Interface edits in a minibinder against a Mesorhizobium DUF2496 protein

The starting design is a helical minibinder of 70 residues that sits against a largely helical site on a DUF2496 domain-containing protein from an unclassified Mesorhizobium. All structures here are predicted, and every binding outcome is computed from them rather than measured.

Target sequence: MSSDEDLDLLMDAVSEHMDIASQAGVPADEVVDVVMLASARFLIDKMPVDQVLVVLRKACDDLQLRMPQMKENPEVKH

Starting design: MSRRRSRRRARIILALLGLGLLVLLTGSPEAIERYQELLDEAAEDPDQRDVARVYRRAFERWMRRRRRRQ

Co-folded model of the target and the binder:
């Protein structure tokens, strides 16, 4: 059984739930806020709060690196 | 009237989204129970009945898929 199929199934379900909210009139930034909050709520029972934020920030950074050629320079100085 | 209804509708939709995602990510029986309660409440409200029906259909589809993969 392929883990790619499991991830695709989950991605479809998450996208569908976000689309339902958006089509019902919820602004996109609020939809994203709730997705991030749900992720943080999941992690809070597993690690300290400061580490939760680090994990979520790293996830965003990793997406930036994995996406096809960014329109802006992906390299960020300290 | 309509601005207060829109704010309440948005808050309920965001709660459905948040709990729905928690169910998708964890499969927790506690999260499922809370989600079903919120879906039932939203289904009784004419302002959210349509969106509650769509979320319930998506939830039931997901739960069937998860059972088959066990």
């Amino acid at each position: 059984m392929s883990s790619d199929e499991d991830l695709d199934l989950l991605m479809d379900a998450v996208s569908e739930h976000m689309d339902i909210a958006s089509q019902a009139g919820v602004p996109a930034d609020e939809v994203v806020d709730v997705v991030m909050l749900a992720s943080a709520r999941f992690l809070i029972d597993k690690m300290p709060v400061d580490q939760v934020l680090v994990v979520l920030r790293k996830a965003c950074d990793d997406l930036q690196l994995r996406m096809p050629q960014m329109k802006e320079n992906p390299e960020v100085k300290h | 009237m309509s601005r207060r209804r829109s704010r309440r509708r948005a808050r309920i939709i965001l709660a459905l989204l948040g709990l729905g995602l928690l169910v998708l990510l964890t499969g927790s029986p506690e999260a499922i129970e809370r989600y079903q309660e919120l879906l039932d409440e939203a289904a009784e409200d004419p302002d959210q009945r349509d969106v509650a029906r769509v979320y319930r259909r998506a939830f039931e589809r997901w739960m069937r898929r998860r059972r088959r993969r066990q």

Binder helix 1 lays I13, L14, L17, L21 and L24 along a mostly nonpolar target surface that includes A13, V14, H17, A21, V26, V34 and V35, while binder T26 meets target F42. From helix 3, V54 and Y55 cover target I20, and W62 rests on target L9, L10 and A13. Binder R61 and R69 form salt bridges with target E16 and D6, respectively. This design is the first lead, and each variant is built on, and compared with, the current lead.

Variant 1. A10->W/L22->Y versus the current lead is a predicted tie. In helix 1, A10 only grazes target V26, whereas the tryptophan spreads over target V26, P27 and E30. Position 22 holds no lasting contact with either side chain, and binder W62 loses target L10. The added coverage brings no net benefit, and neither edit is kept.

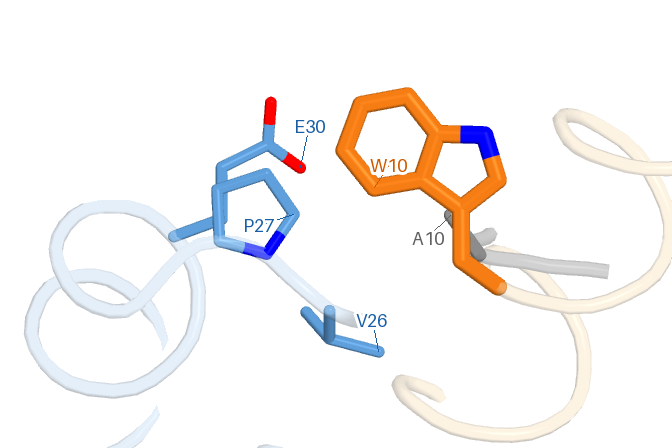
A10->W near target V26, P27 and E30, with the old side chain gray, the new one orange and target residues blue. Each close-up shows one of several predicted models, with close polar atoms joined by dashes; some don't hold up in repeat predictions, and the text doesn't count them.

Variant 2. With L24->N, the binder is predicted to bind less tightly. The leucine lies against target A13, V14 and H17, and the variant cannot be placed reliably on the target. A polar amide probably suits this patch poorly, since burying it costs hydrogen bonds to water. L24 stays.

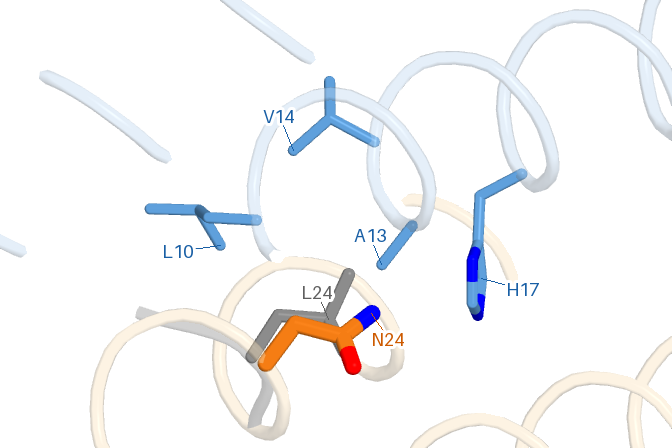
L24->N with target L10, A13, V14 and H17.

Variant 3. The binder carrying L22->Y/R69->A is computed to bind more strongly than the current lead. Y22 makes a hydrogen bond to target D45, where leucine had no stable partner, while A69 in helix 3 gives up the salt bridge to target D6. The new bond may help, but neither edit is tested alone, so the credit cannot be divided. Both are carried forward.

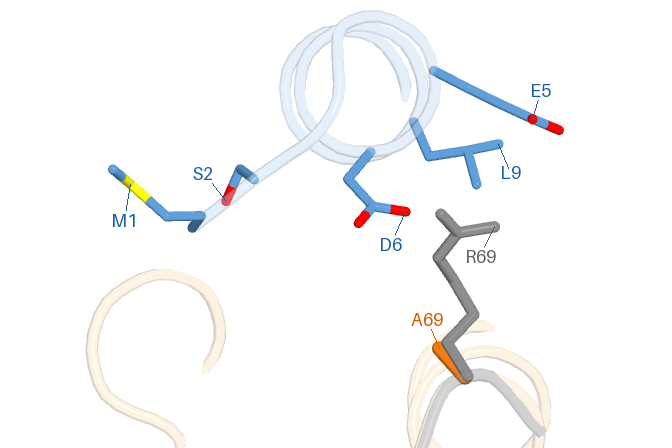
R69->A with target M1, S2, E5, D6 and L9.

Variant 4. For A58->N/R65->M, the predicted outcome is a large loss of affinity. In helix 3, A58 fits against target E16, but asparagine only brushes E16, H17 and I20. M65 sits more closely on target L9 than the arginine does. Position 58 may have little room for a larger polar group, although the lost charge at 65 could also matter. The lead is unchanged.

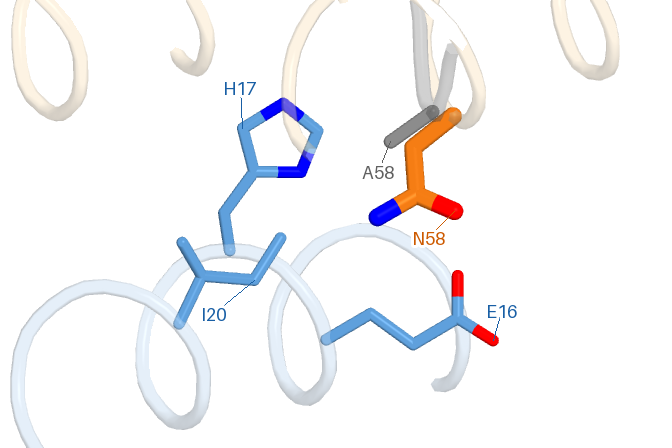
A58->N with target E16, H17 and I20.

Variant 5. A10->K versus the current lead gives a predicted advantage to the lead. The lysine replaces a faint contact with target V26 by a salt bridge to target E30, while binder L14 loses its contact with E30. An exposed ion pair often yields little in water and may not repay that lost packing. The edit is set aside.

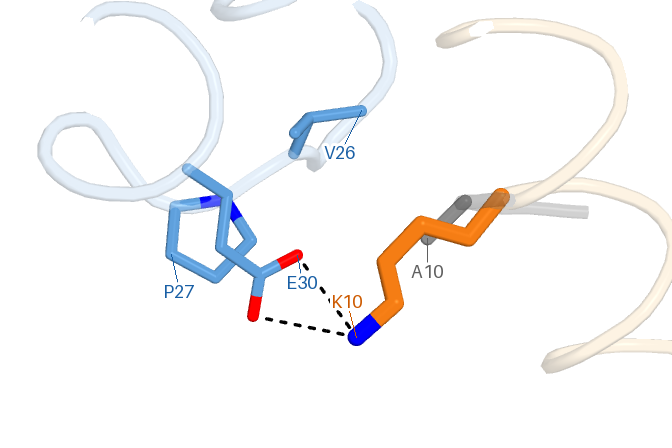
A10->K with target V26, P27 and E30.

Variant 6. With R7->Q/L21->M, modelled binding is less tight. Glutamine removes the salt bridge from binder R7 to target E30, and binder R9 loses its hydrogen bond to the backbone of target A24. M21 keeps target V14 and V35 but trades A38 for H17. Either the lost polar contacts or the altered packing could be responsible, and both edits are dropped.

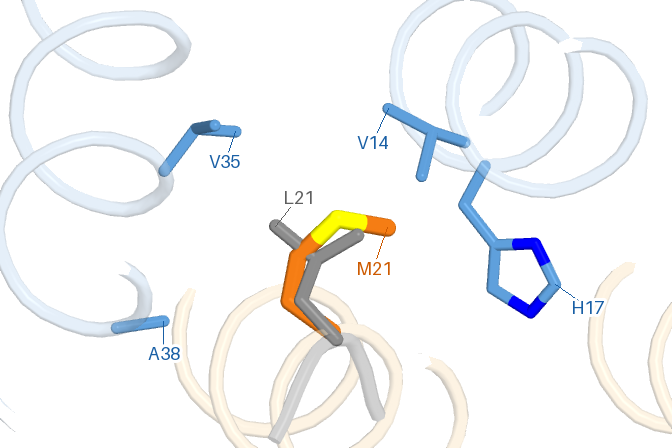
L21->M with target V14, H17, V35 and A38.

Variant 7. The binder carrying I13->V/L21->E is predicted to bind far more weakly than the current lead. In the lead, I13 touches target A21 and V26, and L21 sits among target V14, V35 and A38. The variant has no dependable bound arrangement. A carboxylate in that nonpolar patch is a likely cause, though shortening residue 13 may contribute. Neither edit is retained.

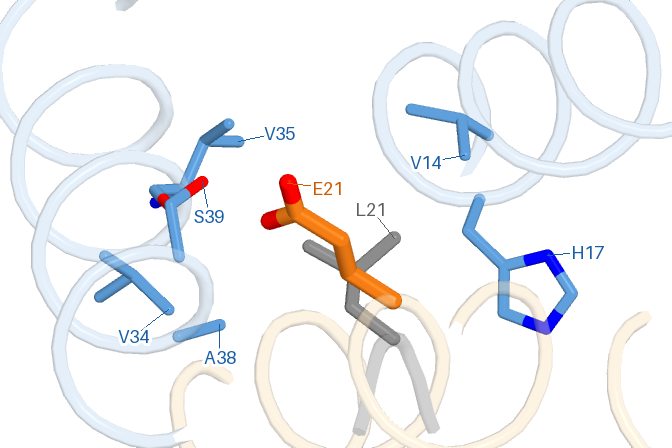
L21->E, with the variant laid onto the earlier design's pose, near target V14, H17, V34, V35, A38 and S39.

Variant 8. For R4->S/G18->A/G20->S/Y22->V, the predicted outcome is a loss of affinity. All four positions lie in helix 1. Valine cannot make the hydrogen bond from Y22 to target D45, A18 only skims target V34, and S20 settles against target H17. Position 4 remains disengaged. The result is consistent with a useful tyrosine at 22 but does not isolate it, and the lead stands.

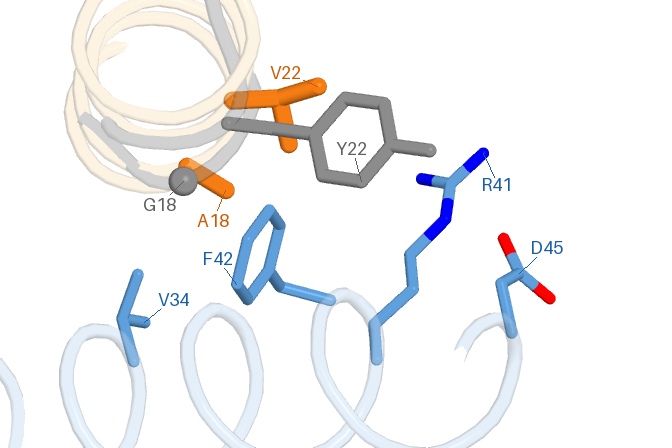
G18->A/Y22->V with target V34, R41, F42 and D45.

Variant 9. L24->A/W62->Y versus the current lead gives a large predicted advantage to the lead. L24 and W62 converge on target A13 from helices 1 and 3, and L24 also covers target V14 and H17. Shrinking both plausibly hollows out this shared patch, but the variant's placement is too uncertain to show it. The edits are discarded.

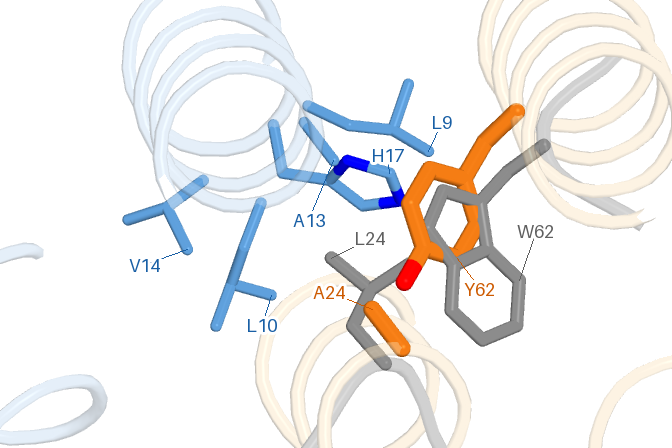
L24->A/W62->Y with target L9, L10, A13, V14 and H17.

Variant 10. With A10->K/E44->R/V54->S/Y55->F, the binder is expected to bind more tightly. K10 again pairs with target E30, and position 44 in helix 2 has no regular partner before or after. S54 still meets target I20, and F55 keeps target H17 and I20 while losing the tyrosine's hydrogen bond to the H17 backbone. Elsewhere, binder Y35 gains a hydrogen bond to target H17, and binder L25 and V51 reach target A38 and A24, respectively. Binder L14 loses target E30, and L17 loses target M18. Because A10->K alone is unfavorable, the gain presumably depends on one or more of its companions, perhaps through a small reseating of the helices. All four edits enter the lead.

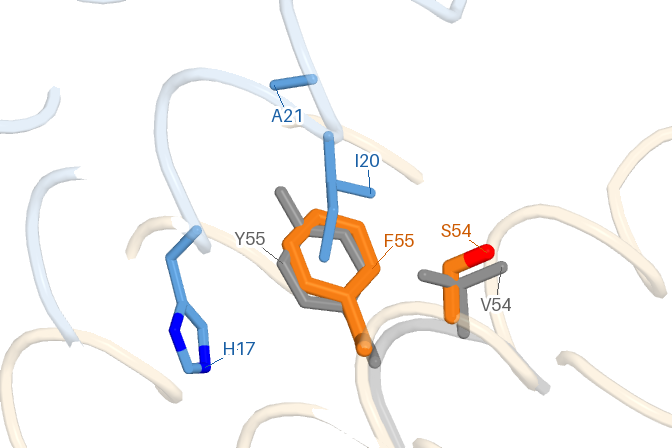
V54->S/Y55->F with target H17, I20 and A21.

Variant 11. The binder carrying R9->E/K10->H/L24->M/S54->P is computed to bind far more weakly than the current lead. The edits replace residues that bond to the backbone of target A24, pair with E30, cover A13, V14 and H17, and touch I20. No trustworthy complex emerges. Proline may disrupt helix 3, and less positive charge may suit this acidic target poorly, but the causes cannot be separated. None of the edits is kept.

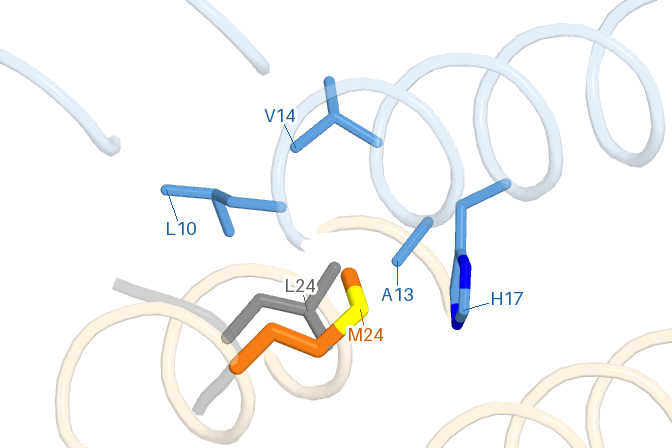
L24->M with target L10, A13, V14 and H17.

Variant 12. For I13->L, the predicted outcome is a loss of affinity. Leucine keeps target V26 but shifts from A21 to A24. Binder L17 picks up target A21, while binder K10, L14 and L21 lose packing against target E30, V26 and A38, respectively. Since the two side chains are isomers, branching rather than size seems to govern the fit here. I13 stays.

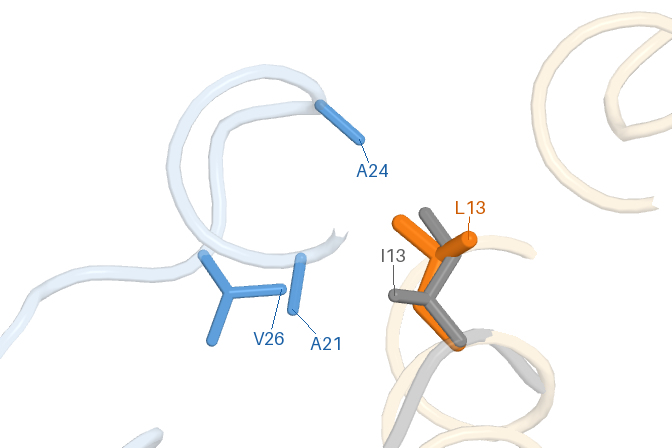
I13->L with target A21, A24 and V26.

Variant 13. L17->I/T26->S/F55->M/A58->N versus the current lead is predicted to favor the lead. I17 exchanges target V31 for A21, S26 nearly loses target F42, and M55 retains target H17 and I20. N58 adds hydrogen bonds to target H17 and the A13 backbone, and binder K10 gains target V26. However, binder L24, L25 and V51 lose target H17, A38 and A24, respectively. The new bonds apparently fail to offset the lost packing, and the edits are dropped.

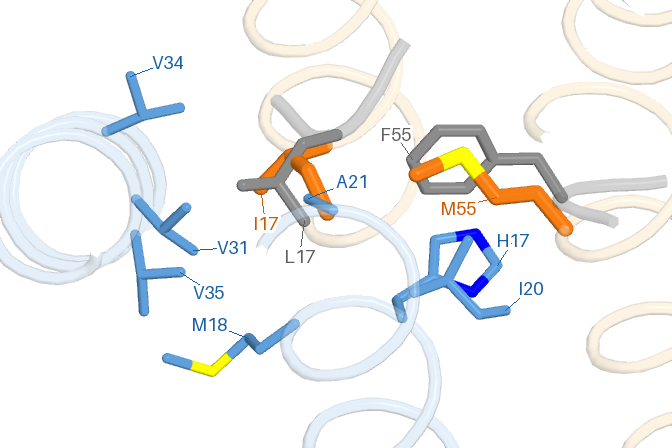
L17->I/F55->M with target H17, M18, I20, A21, V31, V34 and V35.

Variant 14. With A69->W, the binder is predicted to bind about as tightly as before. The alanine, at the end of helix 3, touches target M1, whereas the tryptophan finds no persistent partner. Binder Y35 also loses its hydrogen bond to target H17, without evident cost. Bulk seems to add nothing at this edge, and A69 remains.

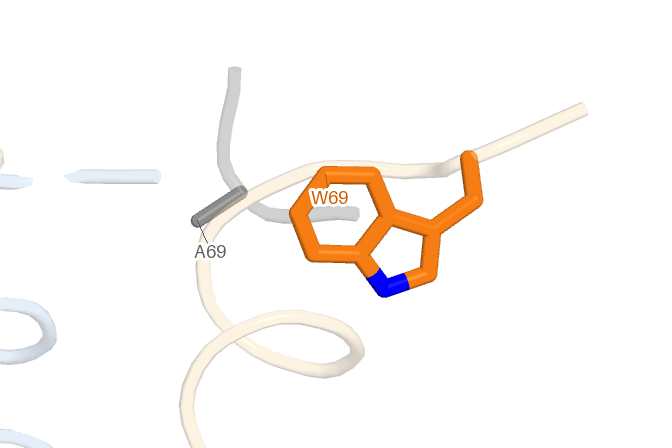
A69->W, with the old binder laid onto the new pose and no target residue close enough to be drawn.

Variant 15. The binder carrying L21->V is computed to bind more strongly than the current lead. Valine keeps target V35 and A38 and releases V14. Around it, binder L17 gains target M18, Y22 gains target F42, and L25 moves from target A38 to L10. The shorter nonpolar side chain may let helix 1 settle so that its neighbors fit better. The edit is carried forward.

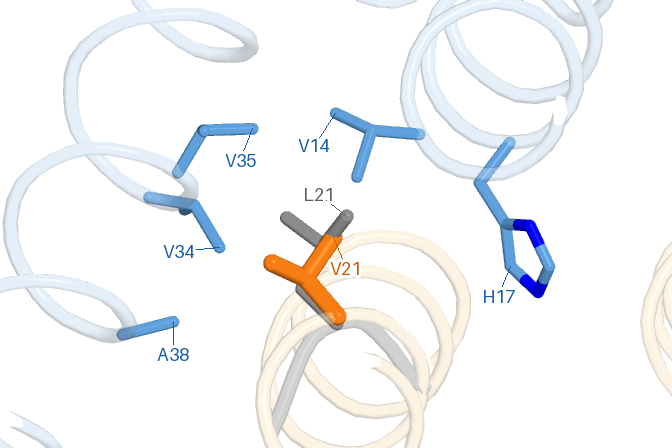
L21->V with target V14, H17, V34, V35 and A38.

Variant 16. For V21->Y, the predicted outcome is a loss of affinity. Tyrosine retains target V35 and A38, adds V14 and S39, and forms a hydrogen bond to S39, but binder L25 loses target L10. The ring may gain its own contacts at the expense of the surrounding fit, in line with the benefit of a smaller residue here. V21 stays.

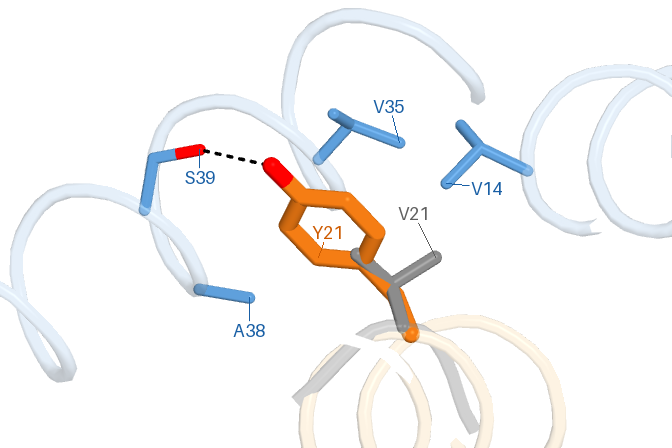
V21->Y with target V14, V35, A38 and S39.

The best design overall is variant 15, which differs from the start by A10->K/L21->V/L22->Y/E44->R/V54->S/Y55->F/R69->A. Its predicted binding is far stronger than that of the starting design, and its interface is modelled with confidence.

Final design: MSRRRSRRRKRIILALLGLGVYVLLTGSPEAIERYQELLDEAARDPDQRDVARSFRRAFERWMRRRRRAQ

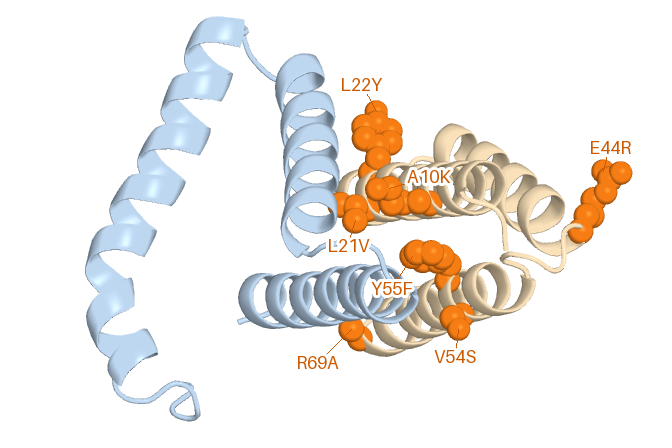
The whole final complex, with the target pale blue, the binder pale orange and side chains that differ from the start as orange spheres.

The predictions favor a closely fitted nonpolar face on binder helix 1. I13 and L14 cover target V26, L17 lies among target H17, M18, V31, V34 and V35, and L24 covers target A13, V14 and H17. Single edits support isoleucine over leucine at 13, leucine over asparagine at 24, and compact valine over leucine or tyrosine at 21. Binder Y22, L25 and T26 gather around target F42, with the tyrosine finally packing there and on R41 rather than bonding to D45.

On helix 3, the favored design places aromatic F55 over target H17 and I20, small A58 against target E16, and W62 on target A13, although the evidence comes from combined edits. Polar links run from binder R9 to the target A24 backbone, Y35 to target H17, K10 to target E30 and R65 to target D12. The predictions argue against polar or charged residues at 21 and 24, shrinking 24 and 62 together, and probably asparagine at 58 or proline within helix 3. They also disfavor adding a salt bridge or hydrogen bond when it comes mainly at the cost of neighboring packing.